Engineer: The target is glutaredoxin from Rhabditida.

Target sequence: MLRALQRSFISTSRLYSTATPKLSSELKNKIDKMVKADDVVVFMKGTQQEPMCGFSRNVKLVLDFHDVKFKDYNVLEDQELREGVKAYSEWPTIPQVFVKGEFVGGCDIVVQMHKDGEIS

Starting nanobody, with each chain numbered sequentially: EVQLVESGGRLVRTGGSLRLSCAASGLTFGITVMSWFRQAPGKEREVVADIYESNGRTWHADFVKGRFTISRDNAKNTVYLQMNSLKPEDTAVYYCARHVISPYDFEQHWGQGTQVTVSS

Predicted starting complex, target first:
């Protein structure tokens, strides 16, 4: 399921502190900037040069097959980010792929999009 | 059907050497990446090295760089992992994997694994 709805809840609120929620306003704003830092952003275990798990590596393989350049963020270096991005996207696993700031999916979704001919 | 058979895992002393083999069978289409993964008890499976069948390009994880070398014998359809300067932390089950990616397909095949034990 695509995630445009979660973004509007988080990014348009603006004026209140969410000190008790899973995702603080500061972390939400940080992640919002990160997912907009490049046309394609991947939160993964390891990096695209050194993927550390099979799911993250499979996303890299698919994107490389299609010559898609992407910016990676290694969540193994930052547990707060790792849990924050799951809350931000409402998706419980890593890797997570964002395209032009919008969450697209994890490994299974990206692989399925490839099989369906939906990656360009 | 694609089958992968690993061999060569055994007990060796610290500082020793070992060569793992992975015989692959079955026809595939697309870009094929052969890999070695490893999994130590209680840890997640991690990527050790890759080799692209089409052009022989290789990649090695930083934690094995300079010590392990992946290679391929095209005539025998066999991939090797030459392991030198072995350390106790290299103790793991080593898995051969084959990833095949084509425009509308993504296949992943695993061997059964071969145990490498490095004694102090």
């Amino acid at each position: 399921m695509l995630r445009a709805l979660q973004r509007s809840f988080i990014s348009t609120s603006r004026l209140y502190s969410t000190a008790t929620p899973k995702l603080s306003s500061e972390l939400k704003n940080k992640i919002d900037k990160m997912v907009k830092a490049d046309d394609v952003v991947v939160f993964m275990k390891g990096t695209q040069q050194e993927p550390m798990c099979g799911f993250s590596r499979n996303v890299k393989l698919v994107l490389d097959f299609h010559d898609v350049k992407f910016k990676d963020y290694n969540v193994l270096e930052d547990q707060e980010l790792r849990e924050g991005v799951k809350a931000y996207s409402e998706w419980p696993t890593i890797p997570q792929v964002f395209v032009k700031g919008e969450f697209v999916g994890g490994c299974d979704i990206v692989v399925q999009m490839h099989k369906d001919g939906e990656i360009s | 059907e694609v089958q992968l058979v690993e061999s060569g895992g055994r007990l060796v002393r610290t500082g020793g050497s070992l060569r793992l083999s992975c015989a692959a069978s079955g026809l595939t289409f697309g870009i094929t990446v052969m890999s070695w993964f490893r999994q130590a008890p209680g840890k997640e499976r991690e990527v050790v090295a890759d080799i692209y069948e089409s052009n022989g390009r290789t990649w090695h994880a930083d934690f094995v760089k300079g010590r392990f070398t992946i290679s391929r014998d095209n005539a025998k359809n066999t991939v090797y992992l030459q392991m030198n300067s072995l350390k106790p932390e290299d103790t793991a089950v080593y898995y051969c994997a084959r990833h095949v990616i084509s425009p509308y397909d993504f296949e992943q095949h695993w061997g059964q694994g071969t145990q490498v034990t490095v004694s102090s």

Analyst: All structures and binding effects discussed here are predicted by computation, not measured in a laboratory.

Engineer: What do S102L and D105T do in the binder's CDR3?

Analyst: The mutant is predicted to bind worse, so the start remains the running best. Both original residues make backbone hydrogen bonds to target H114. The mutant has no reliable pose, leaving the fate of those bonds unknown.

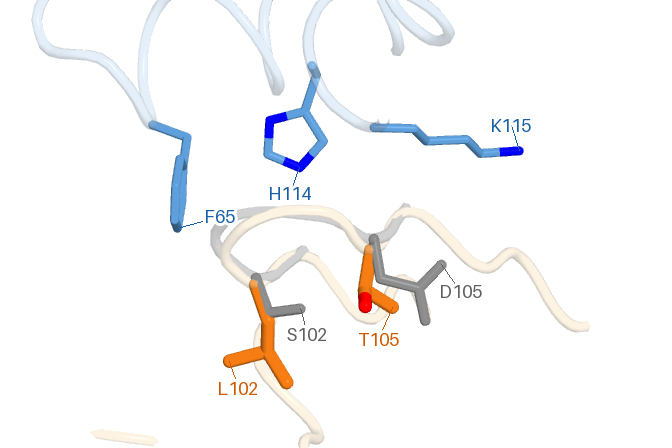
S102L and D105T near target F65, H114 and K115, with old side chains gray, new ones orange and target residues blue. These views use one predicted model apiece and draw its polar contacts as dashes; the discussion ignores those that don't recur across predictions.

Engineer: What about D50W in CDR2 with F106H in CDR3?

Analyst: Predicted binding is greatly reduced. D50 forms a salt bridge with target R57, while F106 rests against target N58, L61, V62 and V111. The mutant cannot be placed confidently, but losing either the charge or the nonpolar ring could be costly.

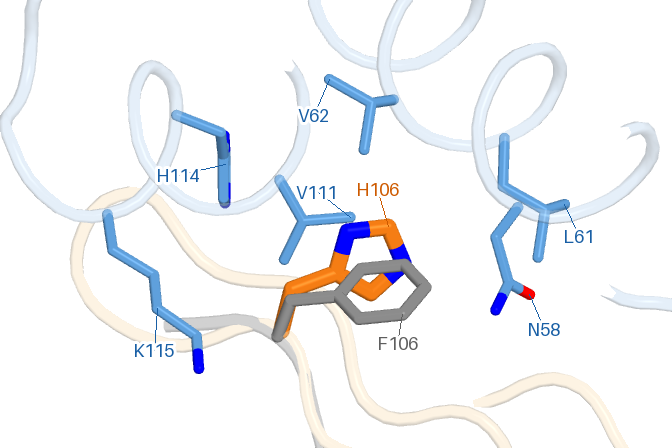
F106H overlaid on the earlier pose, with target N58, L61, V62 and V111.

Engineer: And H99T with F106D, both in CDR3?

Analyst: That pair is computed to be strongly unfavorable. H99 hydrogen-bonds to target R57 and N58 and touches L61. No dependable pose emerges; threonine may be too short, and aspartate would bring charge into the largely hydrophobic patch that F106 covers.

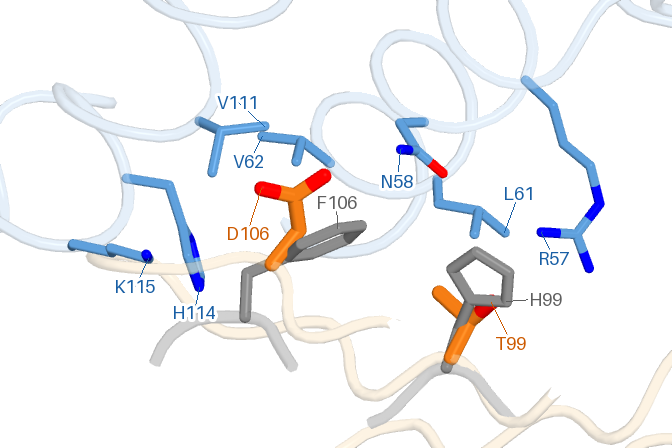
H99T and F106D overlaid on the earlier pose, with target R57, N58, L61, V62 and V111.

Engineer: Suppose S102L comes with P103F.

Analyst: It is inferior by the score. The binder sits differently: position 102 loses its backbone bond to target H114, and position 103 trades target F65 for V111. Serine and proline may help shape this loop.

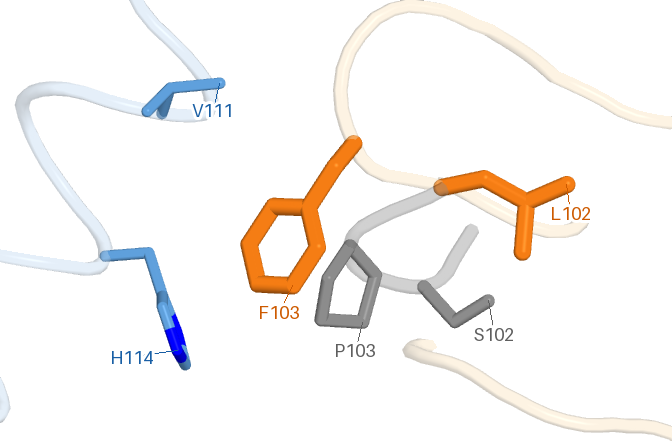
S102L and P103F near target V111 and H114, with the old binder laid onto the new pose.

Engineer: How about N55S in CDR2 with H99F?

Analyst: This mutant is predicted to bind better and becomes the running best. F99 gives up histidine's hydrogen bonds but lies against target R57, N58 and L61. Position 55 has no stable contact either way, so aromatic packing is a plausible cause, though neither mutation is isolated.

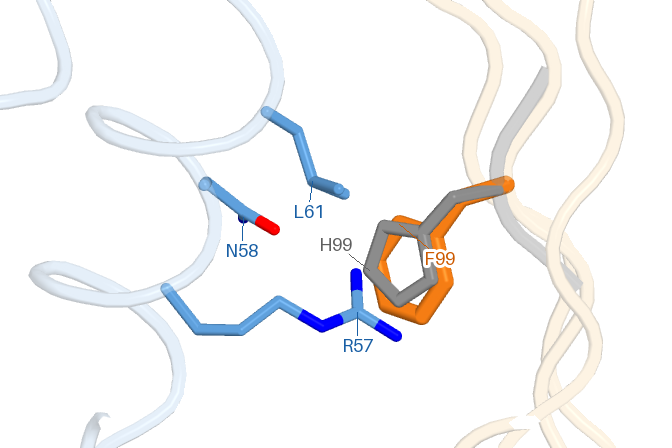
H99F beside target R57, N58 and L61.

Engineer: What follows from F99L and I101T in CDR3?

Analyst: They are predicted to be very damaging. They remove that ring and the isoleucine touching target L61 and F65. The new pose is uncertain, but smaller side chains, one of them polar, probably cover this helical surface poorly.

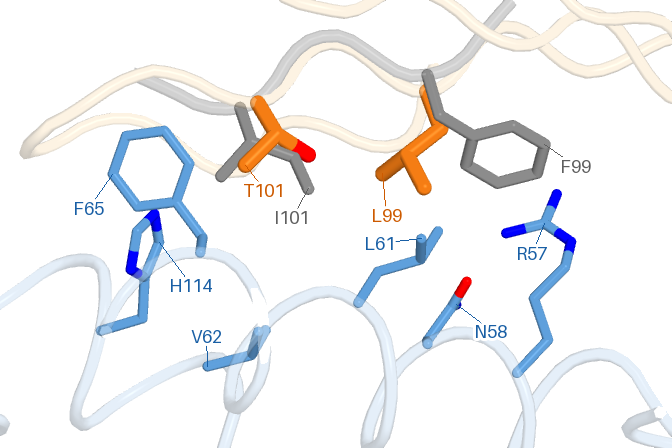
F99L and I101T with target R57, N58, L61 and F65.

Engineer: And D50S with I101V?

Analyst: Predicted binding is sharply reduced, and no trustworthy pose results. Serine cannot replace the salt bridge to target R57, and valine offers less surface to target L61 and F65. Either could explain the drop.

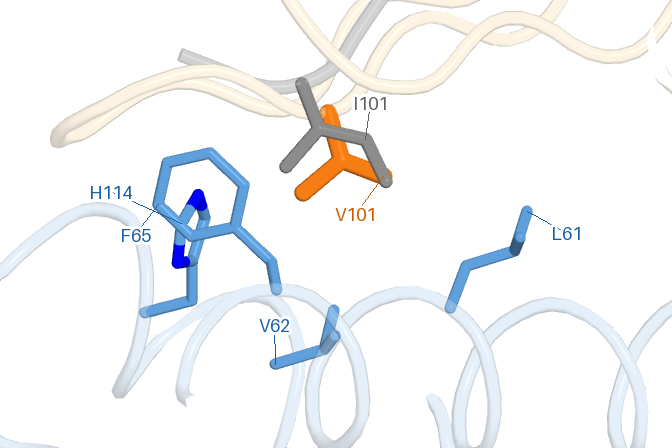
I101V with target L61, V62, F65 and H114.

Engineer: What happens with I101L, S102I and Y104M in CDR3?

Analyst: The combination is computed to be unfavorable. L101 adds target V62, M104 reaches target D116 as well as G117, and position 102 keeps its backbone bond. Binder F106 loses target L61, however, so the added contacts may come at the expense of the loop's fit.

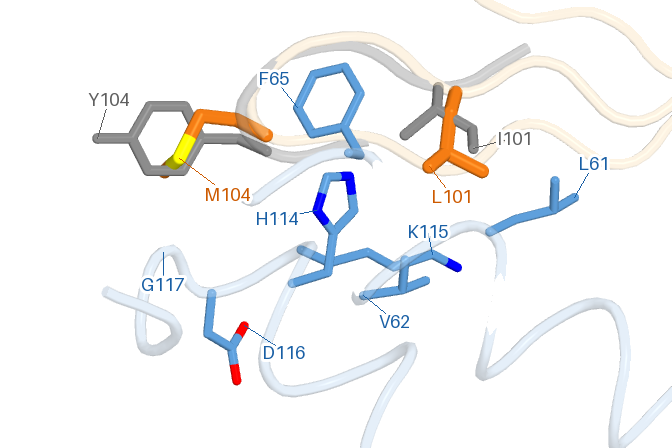
I101L and Y104M with target L61, V62, F65, D116 and G117.

Engineer: Take V33A in CDR1, with Y104S and Q108S in CDR3.

Analyst: That mutant is far inferior by the score. V33 grazes target R57 and L61, Y104 lies on target G117, and Q108 brushes target N58. Shrinking all three may remove support, although the resulting pose is too uncertain to tell.

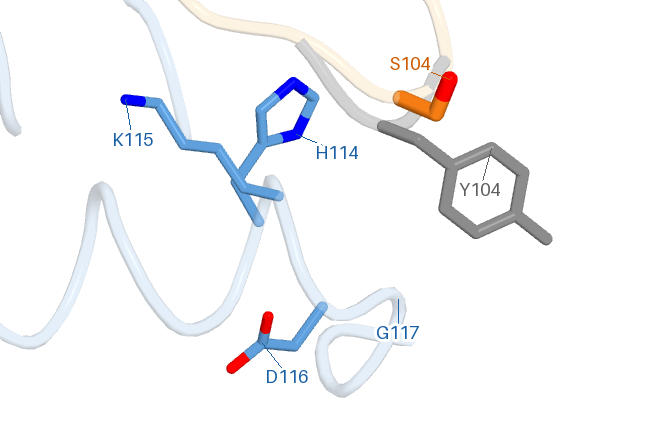
Y104S near target H114, K115, D116 and G117.

Engineer: How do Y104W and D105L fare?

Analyst: The mutant is predicted to bind worse. The ring at 104 shifts from target G117 to K115, while L105 retains the backbone bond to target H114. Tryptophan may fit this helix end less well, but leucine could also contribute.

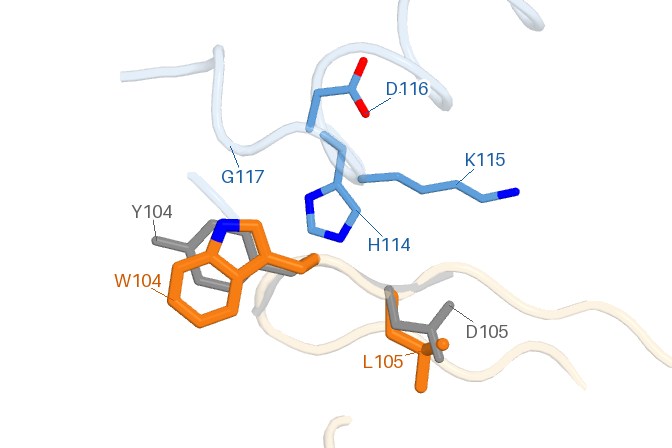
Y104W and D105L with target H114, K115, D116 and G117.

Engineer: And S35T in CDR1 with Y104N?

Analyst: Predicted binding is essentially unchanged, so neither is kept. Threonine, which also has a hydroxyl, preserves the hydrogen bond to target R57. N104 only skims target H114 through G117, suggesting that tyrosine's packing is dispensable.

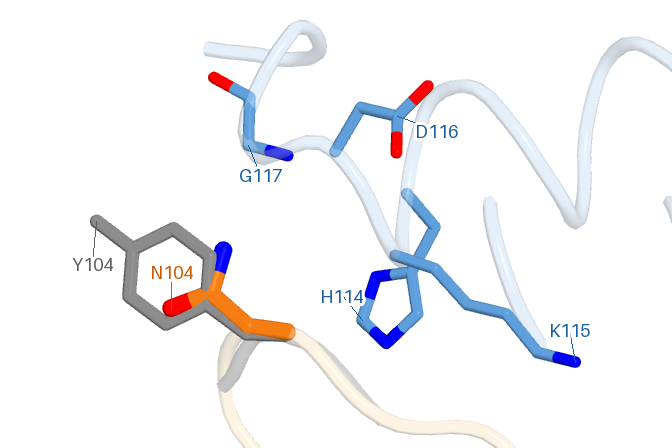
Y104N beside target H114 through G117.

Engineer: What about S102N with D105E?

Analyst: The pair is computed to be unfavorable. Both backbone bonds to target H114 persist, and binder Y104 gains contact with target D116, so the contacts do not explain the decline.

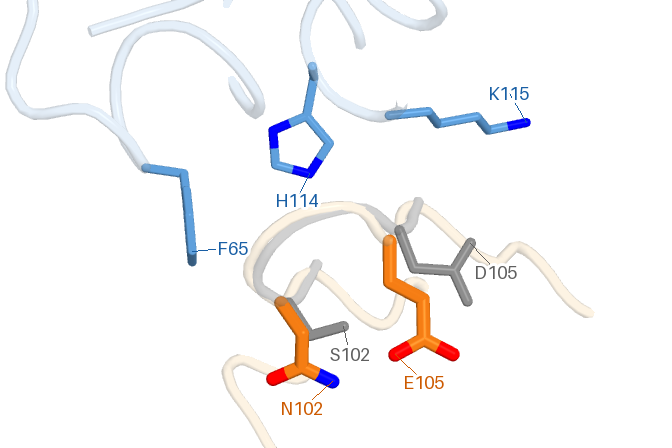
S102N and D105E near target F65, H114 and K115.

Engineer: Suppose V33I comes with D105I.

Analyst: Predicted binding is greatly improved, making this the running best. I33 settles against target L61, which valine hardly reaches, and I105 keeps the backbone bond to target H114. Elsewhere, binder V47 gains contact with target R57, and binder D62 gains packing and a backbone bond with target E50. Fuller hydrophobic coverage may help, but the two mutations cannot be separated.

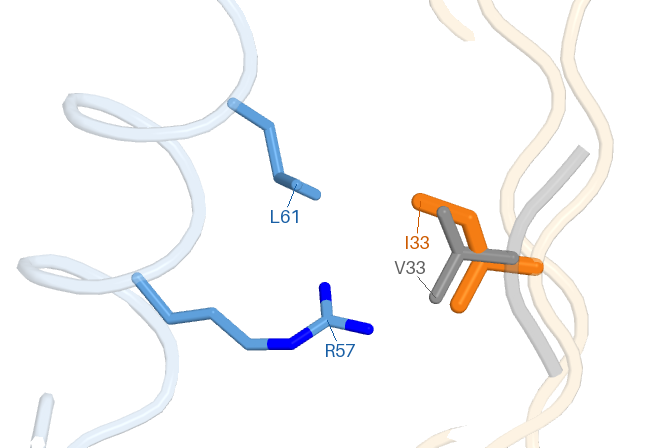
V33I beside target R57 and L61.

Engineer: What do I31T in CDR1, E53R in CDR2 and Q108E do?

Analyst: They are predicted to be damaging. Position 31 loses target F65, position 53 still lacks a stable contact, and position 108 still brushes target N58. Binder K65 gains a salt bridge to target E50, but binder V47 and F106 lose target R57 and L61, respectively. The lost packing may outweigh that bridge.

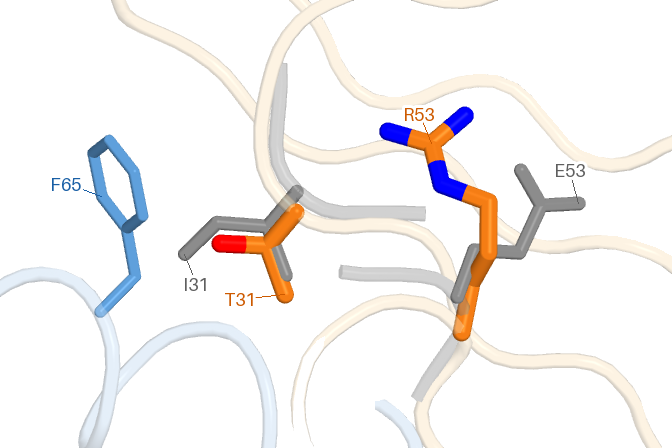
I31T and E53R with target F65.

Engineer: And T32I in CDR1, Y52W in CDR2 and Q108E?

Analyst: These are predicted to be tolerated, with no clear gain, and are not carried forward. Before and after, position 32 has no lasting contact, while 52 and 108 only graze target L61 and N58, respectively.

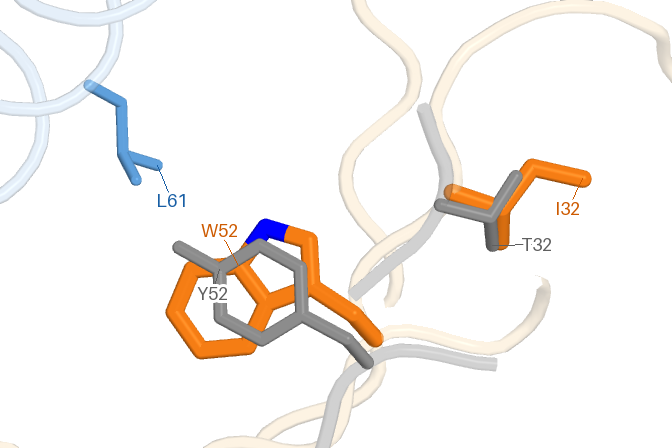
Y52W and T32I with target L61.

Engineer: How about I101F with I105Y?

Analyst: It is inferior by the score. In the running best, I101 touches target V62, F65 and H114; phenylalanine retains only F65. Y105 keeps the backbone bond, but binder F106 loses target L61. The rings may be too bulky here.

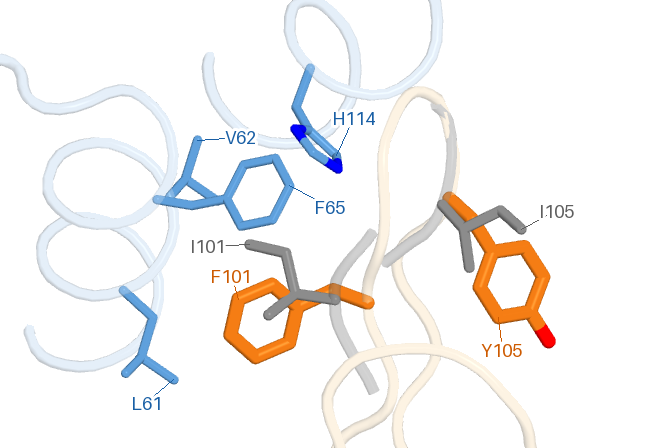
I101F and I105Y with target L61, V62, F65 and H114.

Engineer: What happens with F106Q and Q108N?

Analyst: The mutant is predicted to bind much worse and cannot be placed reliably. Q108 hardly meets target N58, so the likelier cause is polar glutamine replacing the ring against target L61, V62 and V111.

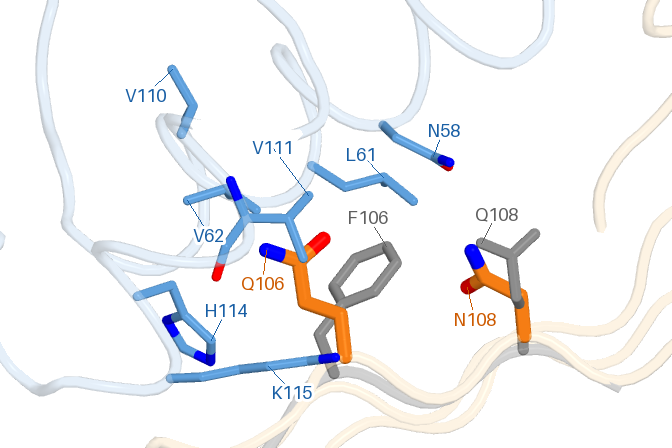
F106Q and Q108N overlaid on the earlier pose, with target N58, L61, V62 and V111.

Engineer: And T28G in CDR1 with T32I and Q108E?

Analyst: This set is predicted to be advantageous and becomes the running best. Positions 28 and 32 still make no stable contact, and 108 still skims target N58. Binder F37 replaces V47 against target R57, and binder F106 loses target L61, so that loss is not always harmful. The neutral mutant sharing T32I and Q108E points to T28G, or to keeping Y52, but the contacts offer no clear explanation.

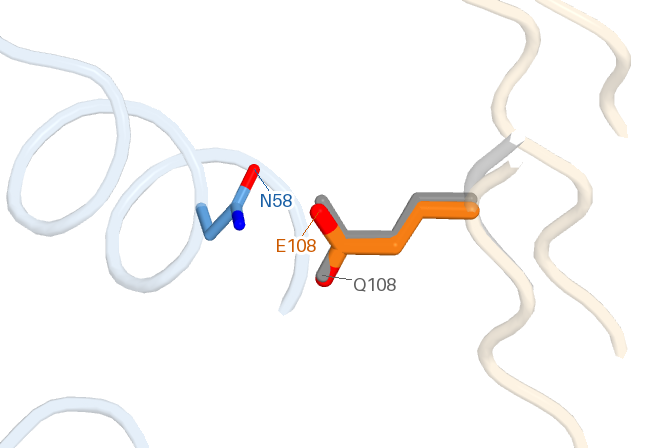
Q108E beside target N58.

Engineer: What about I101W with I105Y?

Analyst: That is computed to be highly unfavorable. I101 lies against target L61 and F65, and I105 makes a backbone bond to target H114. Crowding by the larger rings is plausible, though there is no reliable pose to show it.

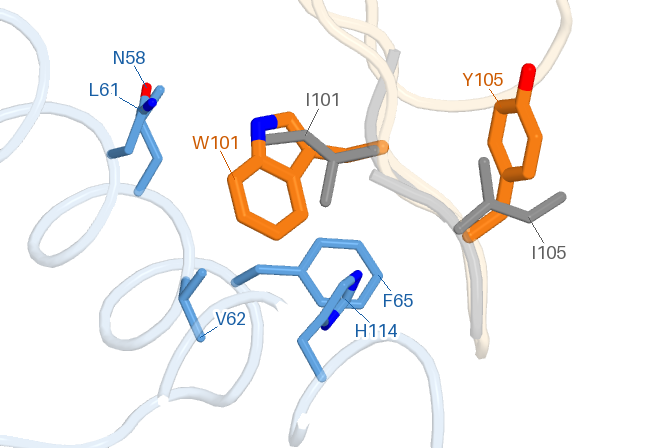
I101W and I105Y with target L61, V62, F65 and H114.

Engineer: Which design comes out best overall?

Analyst: The one carrying T28G, T32I, V33I, N55S, H99F, D105I and Q108E. It is predicted to bind far better than the start, with a confidently modelled interface.

Final sequence: EVQLVESGGRLVRTGGSLRLSCAASGLGFGIIIMSWFRQAPGKEREVVADIYESSGRTWHADFVKGRFTISRDNAKNTVYLQMNSLKPEDTAVYYCARFVISPYIFEEHWGQGTQVTVSS

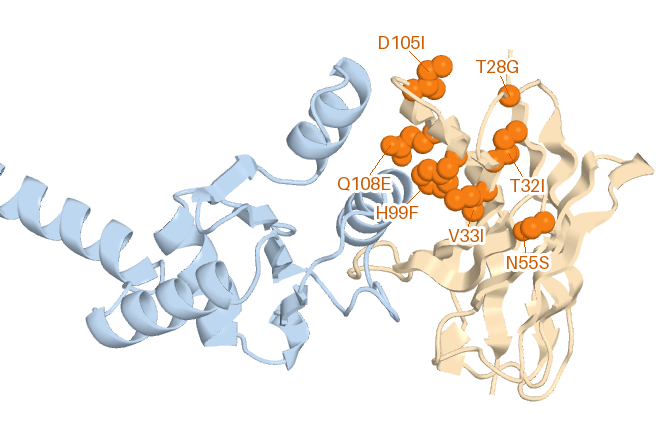
The final complex, with the target pale blue, the binder pale orange and side chains that differ from the start as orange spheres.

Engineer: What does this target want from a binder?

Analyst: The predictions favor well-fitted hydrophobic side chains over target L61, V62, F65 and V111, supplied by binder I31, I33, I101, P103 and F106. Around target R57, they favor an acid at binder position 50, a hydroxyl at 35 and phenylalanine at 99, alongside framework F37.

Binder positions 102 and 105 hold target H114 through backbone bonds, with serine and isoleucine in the best design, while position 104 can accept asparagine. Binder E44 pairs with target K45, and binder W59 and D62 meet the target's Q49 to P51 loop, though no mutant probes these.

Because the mutations come in groups, individual preferences remain inferences. The predictions argue against polar residues at 31 or 106, losing the acid at 50, replacing S102, or exchanging I101 for anything tried, whether smaller, bulkier or differently branched.